Changes to a minibinder against NifB

Target, the bacterial FeMo cofactor biosynthesis protein NifB: MKVAFATQDLRRVDAHFGWAKNIAIYDVAPSGHVFLKAVEFEGDLKEDGDDDKLAPKIEAIKDCAILYVAAIGGAGAARVVANNIHPIKVNKPENILALLEKLERVLKGTPPPWLRKALAKDQRRTFEFDE

Starting binder: DNEMSEEEMDKFFEKLFDLEDAFMNGESLEKVRRKVKEIMDEISKIVPENSKDYKNFKNFAENMIEISKEFNQ

The predicted pose of the binder on its target:
């Protein structure tokens, strides 16, 4: 599954989603993690709730299951959640590698239902209301 | 189609993020569920339960509980 990190230095989750210099994207599996890419953005000091300014960041993470941020505004959070991405806010800068190791441990165990859905990318729906 | 103001949206997401942090730091599941219910009841006074804003908050809160259980160790 893919996981995104809002980061200034590509090492720690230390950025507000709206103003992040970088979004680092990793693929995470029970067997380990792989760095996929870092998407760079110009720092944007305007925070006026314009969805067009968030659109490039949403597009960059649209296939991710999780987004780690140091901060995110409510409009940004709503947009992320609406795209089936779960935002996690860290209260202090966290090492990306430490978070990846934690995720690997969860995936090696019995992952919760939402993580299993993210791994399987199940697009099919069985309509069994009459059961 | 009642929409929540940007200030109200910030307020409620901040409450839920604070609750997520508390849960990850050892707060009991029972207390977290009670606070989620209180927050969702407040939201329901502002927007209908069939609104997209209400549904987004509900989905986030349910996912928060599911995810944070795995990191509560």
């Amino acid at each position: 599954m893919k996981v995104a990190f809002a980061t200034q230095d590509l090492r720690r989750v230390d950025a507000h989603f709206g103003w992040a210099k970088n979004i680092a994207i990793y693929d995470v599996a029970p067997s380990g993690h792989v760095f996929l890419k870092a998407v760079e953005f110009e720092g944007d000091l305007k925070e006026d709730g314009d969805d067009d300014k968030l659109a490039p960041k949403i597009e960059a993470i649209k296939d991710c299951a999780i987004l780690y941020v140091a901060a995110i505004g409510g409009a940004g959070a709503a947009r992320v959640v609406a795209n089936n991405i779960h935002p996690i806010k860290v209260n202090k800068p966290e090492n990306i590698l430490a978070l990846l190791e934690k995720l690997e441990r969860v995936l090696k165990g019995t992952p919760p239902p939402w993580l299993r859905k993210a791994l399987a990318k199940d697009q099919r729906r069985t309509f069994e209301f009459d059961e | 189609d009642n929409e929540m103001s940007e200030e109200e949206m910030d307020k409620f997401f901040e409450k839920l993020f604070d609750l997520e942090d508390a849960f990850m730091n050892g707060e009991s599941l029972e207390k977290v569920r009670r606070k989620v219910k209180e927050i969702m009841d407040e939201i329901s006074k502002i927007v209908p339960e069939n609104s997209k804003d209400y549904k987004n908050f509900k989905n986030f809160a349910e996912n928060m509980i599911e995810i944070s259980k795995e990191f509560n160790q």

Nothing here was measured; every structure and every effect on binding is a computed prediction.

Mutant 1. F60L shortened a side chain in binder helix 3 that had rested against target V81, H86 and P87. Basically, the change pushed predicted binding downward. Leucine still reached V81 and P87 but missed H86, and binder E20 lost its hydrogen bond to that histidine. The broader ring was probably needed to span this patch, and F60 stayed.

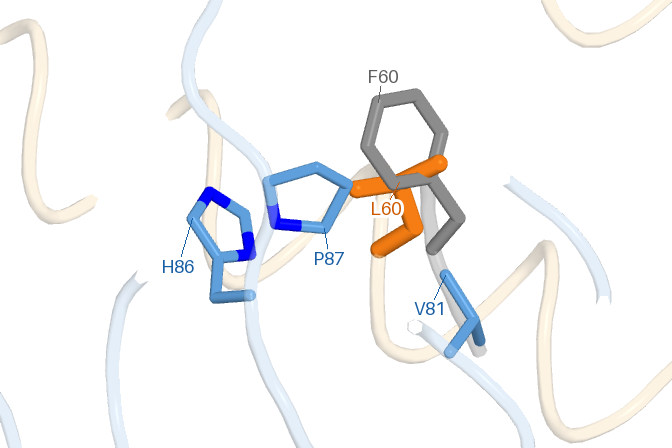
F60L beside target V81, H86 and P87, with the old side chain gray, the new one orange and target residues blue. These views use one predicted model apiece and draw its polar contacts as dashes; a bond that most other predictions lack is treated as absent in the text.

Mutant 2. F71L replaced a ring near the end of binder helix 3 that had touched target K102 and V106. The variant roughly kept its predicted affinity. Leucine held on to K102 but not V106, suggesting that a sizeable hydrophobic side chain was enough here. The starting design remained the running best.

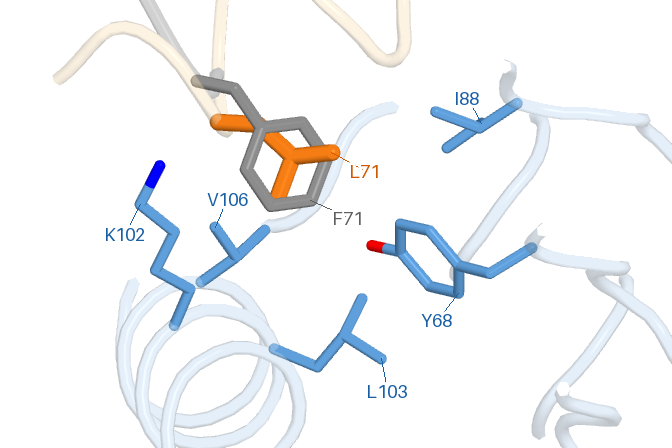
F71L with target Y68, I88, K102, L103 and V106.

Mutant 3. F17V altered a residue in binder helix 1 that had sat among target I72, A77, P87 and K89. The substitution greatly reduced predicted affinity and was dropped. Valine reached only I72 and K89, and the hydrogen bonds from binder D21 and E66 to target N91 and W114, respectively, disappeared. A short, branched side chain likely left the site underfilled.

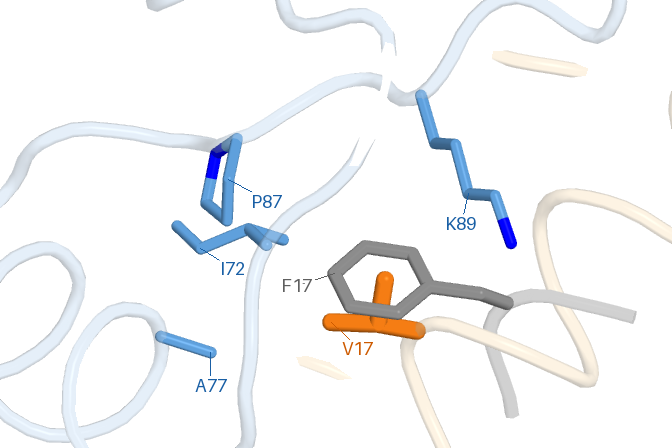
F17V among target I72, A77, P87 and K89.

Mutant 4. I67L moved the branch point of a side chain in binder helix 3 that had contacted target H86 and W114. This variant's computed binding was far stronger than that of the running best, which it replaced. Leucine kept W114 and left H86. The binder's N63 backbone gained a hydrogen bond to W114 and its E66 met target P112, although the bonds from binder E20 to H86 and from E66 to the W114 backbone were lost. These exchanges did not clearly explain so large a gain; leucine's shape and greater preference for helices may have seated helix 3 better.

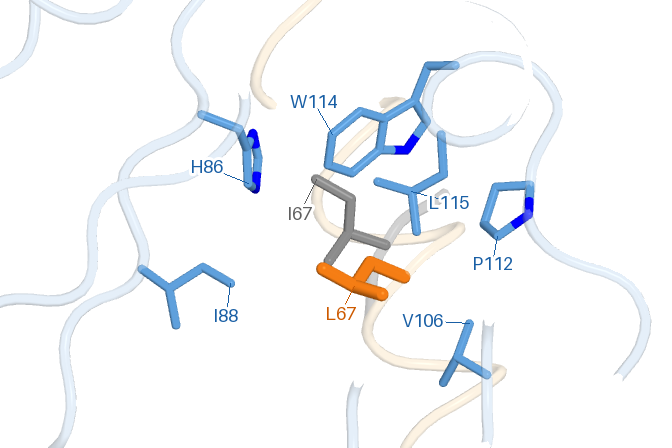
I67L with target H86, I88, P112, W114 and L115.

Mutant 5. E70K reversed a charge in binder helix 3, where glutamate had lain against target V106 and P112. Carrying E70K, the binder formed a weaker predicted interaction than the running best, which stood. Lysine kept those neighbors, reached target T110 and hydrogen-bonded to its backbone, while binder E66 lost contact with target W114. The new bond apparently did not repay that loss or the altered charge.

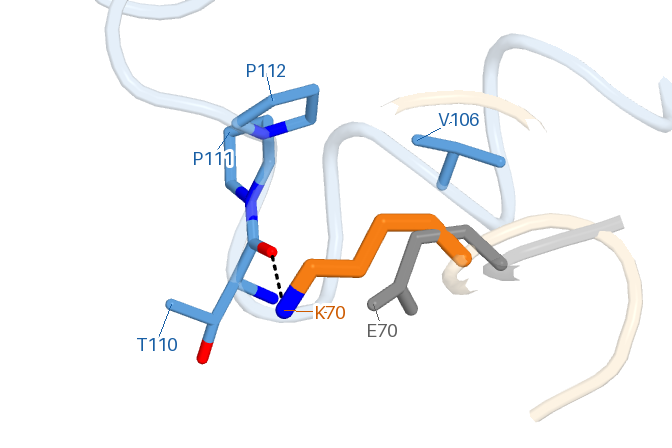
E70K near target V106, T110, P111 and P112.

Mutant 6. D10W and F13H came together in binder helix 1. The aspartate had hydrogen-bonded to the backbone of target G74, and the phenylalanine had covered target G74, A77, A78 and V81. The pair pushed predicted binding sharply downward and was discarded. Tryptophan lay against target G73 and G74 without the bond, and histidine touched only A77 and A78. A smaller, polar ring probably suited this nonpolar surface poorly, but neither change was tested alone.

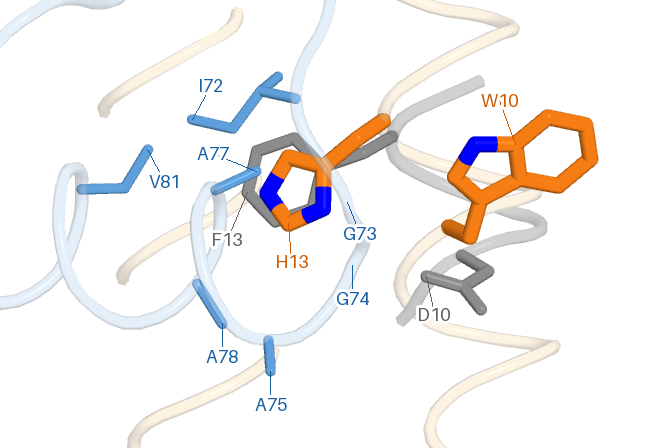
D10W and F13H along target G73, G74, A77, A78 and V81.

Mutant 7. N63R and E70K were combined in binder helix 3. The asparagine had touched target W114 and bonded to it through its own backbone, while the glutamate had met target V106 and P112. The variant gained predicted affinity and became the running best. Arginine hydrogen-bonded to target N84 and lay along H86 and W114; lysine kept the glutamate's contacts and bonded to the target T110 backbone. Since E70K alone had hurt the same parent, the gain pointed to N63R, whose long side chain probably helped by both covering the rings and reaching a polar partner.

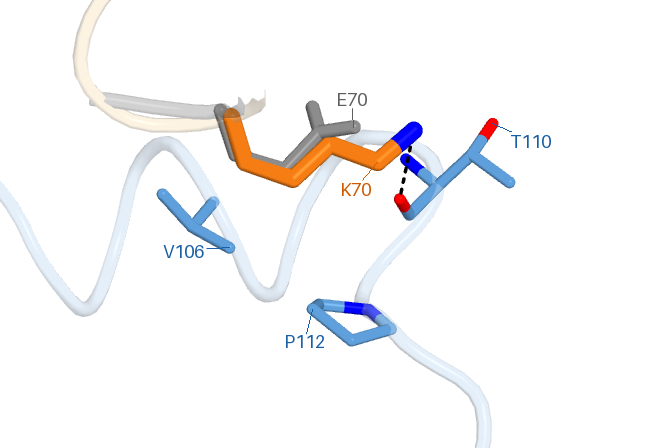
E70K, one change of the pair, with target V106, T110 and P112.

Mutant 8. R63S cut back the binder arginine that had bonded to target N84 and leaned on H86 and W114. The substitution severely reduced modelled affinity, so R63 stayed. Serine touched only W114, and new contacts from binder F17 to target A77 and binder L67 to target I88 did not compensate. Serine, shorter even than the original asparagine, presumably offered too little reach and surface.

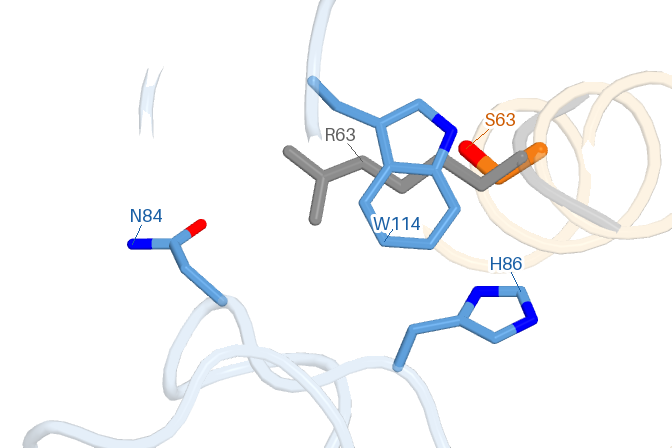
R63S beside target N84, H86 and W114.

Mutant 9. L67F put a ring where the binder's leucine had met target P112 and W114. For this variant, predicted binding was much weaker than that of the running best. Phenylalanine reached target I88, L103, W114 and L115, yet both it and binder E66 lost P112. Despite the added hydrophobic contacts, its bulk may have shifted helix 3 away from that proline. Leucine was kept.

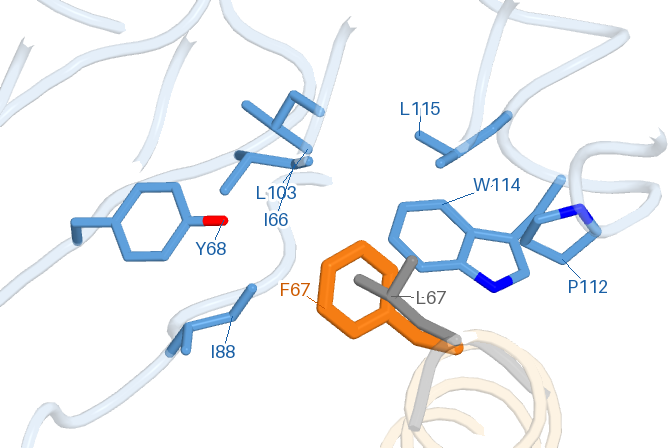
L67F among target I88, L103, P112, W114 and L115.

Mutant 10. L67Y swapped the same binder leucine, next to target P112 and W114, for a ring with a hydroxyl. With L67Y, the binder formed a far weaker computed interaction than the running best. Tyrosine hydrogen-bonded to target Y68 and touched I88 and W114 but not P112, and binder D21 no longer rested against target N91. As with phenylalanine, a rigid ring seemed a poor fit, even with a partner for its hydroxyl.

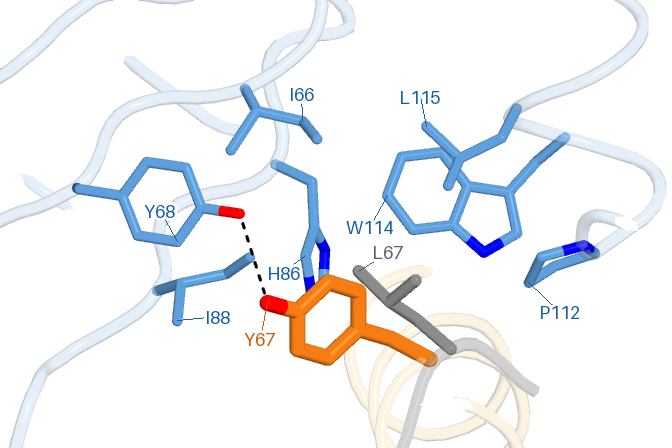
L67Y with target Y68, I88, P112 and W114.

Mutant 11. D10N and K70L removed a charge from each of binder helices 1 and 3. The aspartate had bonded to the target G74 backbone, and the lysine to that of T110 while touching V106 and P112. Basically, the pair moved predicted binding nowhere, and it was not adopted. Asparagine preserved the G74 bond, and leucine kept V106 and P112 without the T110 bond. New hydrogen bonds joined binder E66 to target W114 and the binder Q73 backbone to target R105. Neither charge appeared essential, although opposing effects could have cancelled.

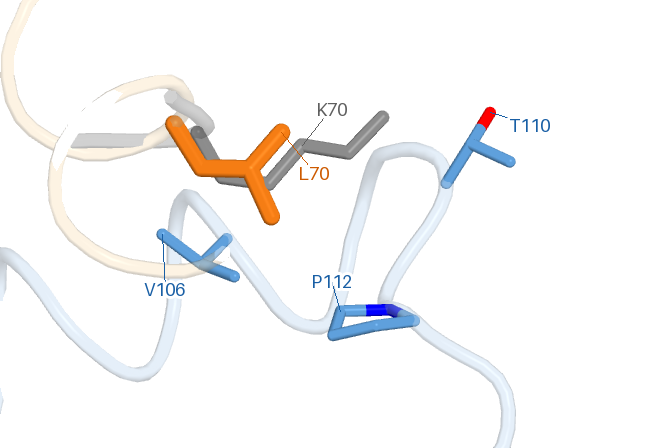
K70L near target V106, T110 and P112.

Mutant 12. F17L exchanged the binder ring that now contacted target I72, P87 and K89 for a smaller aliphatic group. The variant lost a great deal of predicted affinity and was set aside. Leucine missed I72, and binder N56 and R63 lost target V81 and H86, respectively. Gains elsewhere, including a salt bridge from binder D18 to target K89, did not offset this. As valine had suggested, the site seemed to need the full ring.

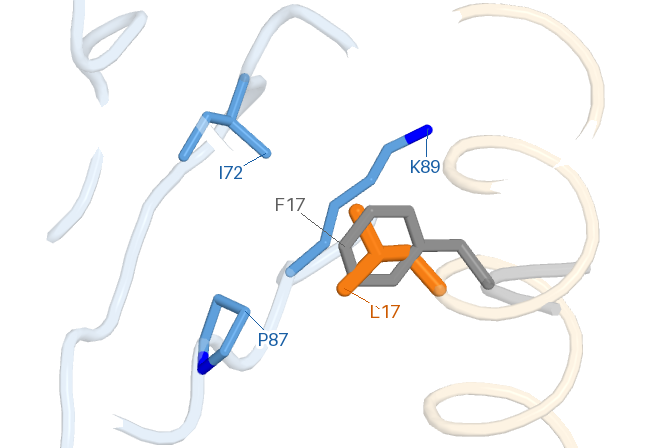
F17L beside target I72, P87 and K89.

Mutant 13. F71G deleted the binder side chain that lay against target K102, L103 and V106. The substitution strongly reduced expected affinity, and F71 stayed. Glycine only grazed V106, while binder E66 and K70 came away from target P112 and V106, respectively. Unlike leucine, glycine offered almost no hydrophobic surface, and it may also have frayed the end of the helix.

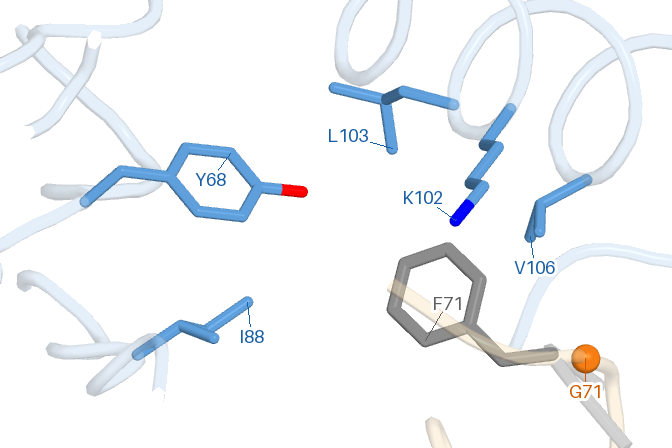
F71G with target Y68, I88, K102, L103 and V106.

Mutant 14. E66G and L67M changed neighbors in binder helix 3; both had touched target P112, and the leucine also W114. This variant's modelled binding was weaker than that of the running best, so neither change was kept. Glycine scarcely reached P112, and methionine met target W114 and L115. Reduced cover of the proline or a more flexible helix could have been responsible, but the two changes' effects could not be separated.

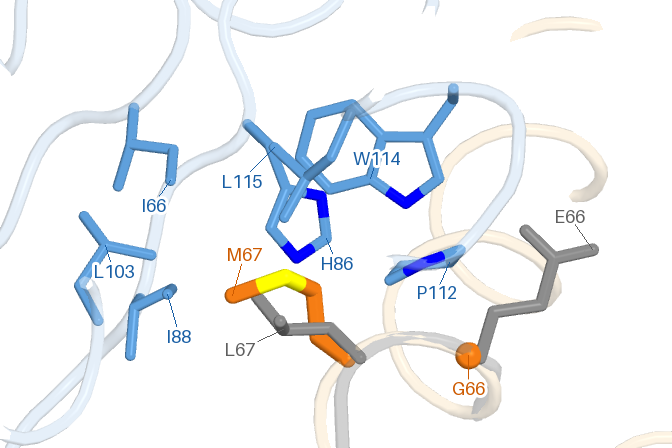
E66G and L67M near target P112, W114 and L115.

Mutant 15. E6F and F17D both fell in binder helix 1, where the glutamate had touched target A75 and the phenylalanine target I72, P87 and K89. Carrying both, the binder formed a far weaker predicted interaction than the running best. It could not be placed reliably on the target, so its contacts were unknown. A charge in the largely nonpolar site of binder F17 was a plausible cause, though E6F may have contributed.

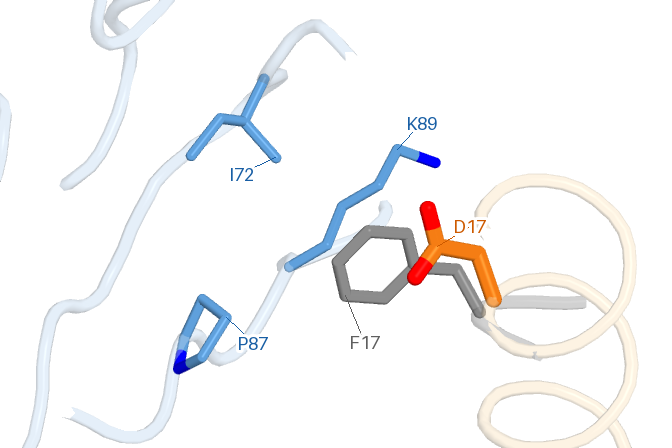
F17D laid onto the earlier design's pose, with target I72, P87 and K89.

Mutant 16. R63N and M64N were paired in binder helix 3. The arginine had bonded to target N84 and contacted H86 and W114, while the methionine had only brushed H86. Together they left predicted binding basically where it was, and the running best stood. N63 touched W114 and regained its backbone bond to it, N64 hydrogen-bonded to H86, and binder E66 and K70 lost target P112. Because this design was mutant 5 plus M64N, the new bond to H86 may have made up for the missing arginine.

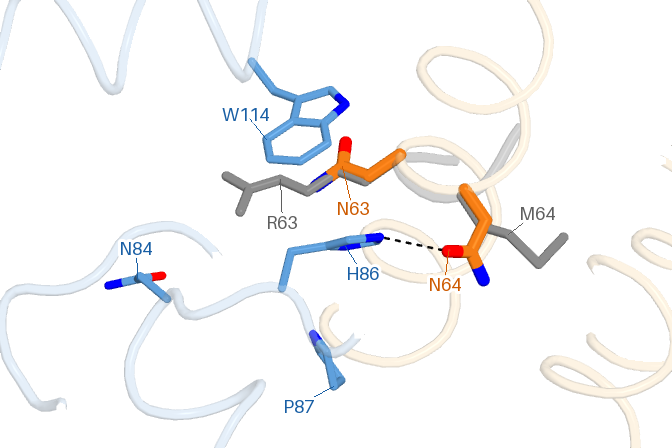
R63N and M64N with target N84, H86, P87 and W114.

Mutant 17. F17V and L67F altered both of the binder's contacting helices, where F17 had met target I72, P87 and K89, and L67 target P112 and W114. The variant suffered a large loss of predicted affinity. Valine retained only K89, while phenylalanine reached target I88, L103, W114 and L115. Binder D18 gained a salt bridge to K89, but binder D10 lost its bond to target G74. Each change had hurt separately, and extra bulk at one site apparently could not replace bulk removed from the other.

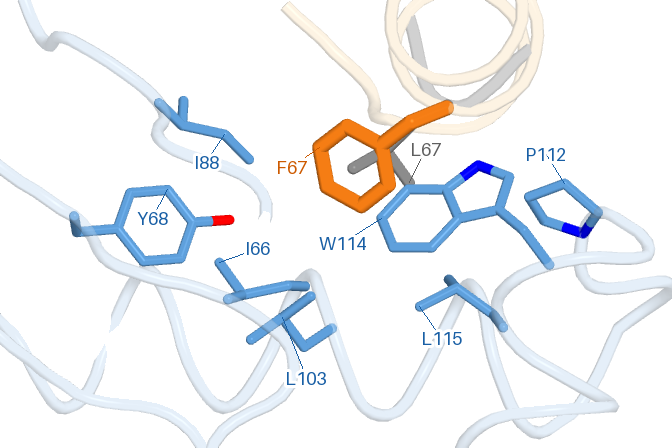
L67F, one change of the pair, among target I88, L103, P112, W114 and L115.

The overall best was mutant 7, which carried N63R, I67L and E70K. It had a confidently modelled interface and was predicted to bind far better than the start.

Final binder: DNEMSEEEMDKFFEKLFDLEDAFMNGESLEKVRRKVKEIMDEISKIVPENSKDYKNFKNFAERMIELSKKFNQ

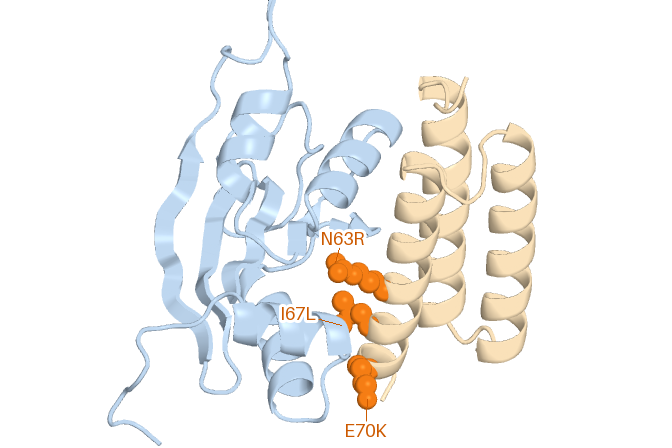
The final complex, with the target pale blue, the binder pale orange and the side chains changed by N63R, I67L and E70K as orange spheres.

The predictions favored closely fitted hydrophobic side chains on two binder helices. Helix 1 did best with phenylalanine at 17, against target I72, P87 and K89. Binder F13 over the target's A77, A78 and V81, and a hydrogen bond from position 10 to target G74, also looked worth keeping, though they were only disrupted together. Helix 3 did best with phenylalanine at 60, leucine at 67 beside target P112 and W114, and phenylalanine or leucine at 71. A polar link to target N84 or H86, from binder R63 or possibly N64, appeared helpful, whereas K70 showed no benefit of its own. The predictions disfavored smaller residues at 17 and 60, serine at 63, aromatic rings at 67 and glycine at 71, and a new hydrogen bond or salt bridge did not rescue an apparently poor fit at 17 or 67.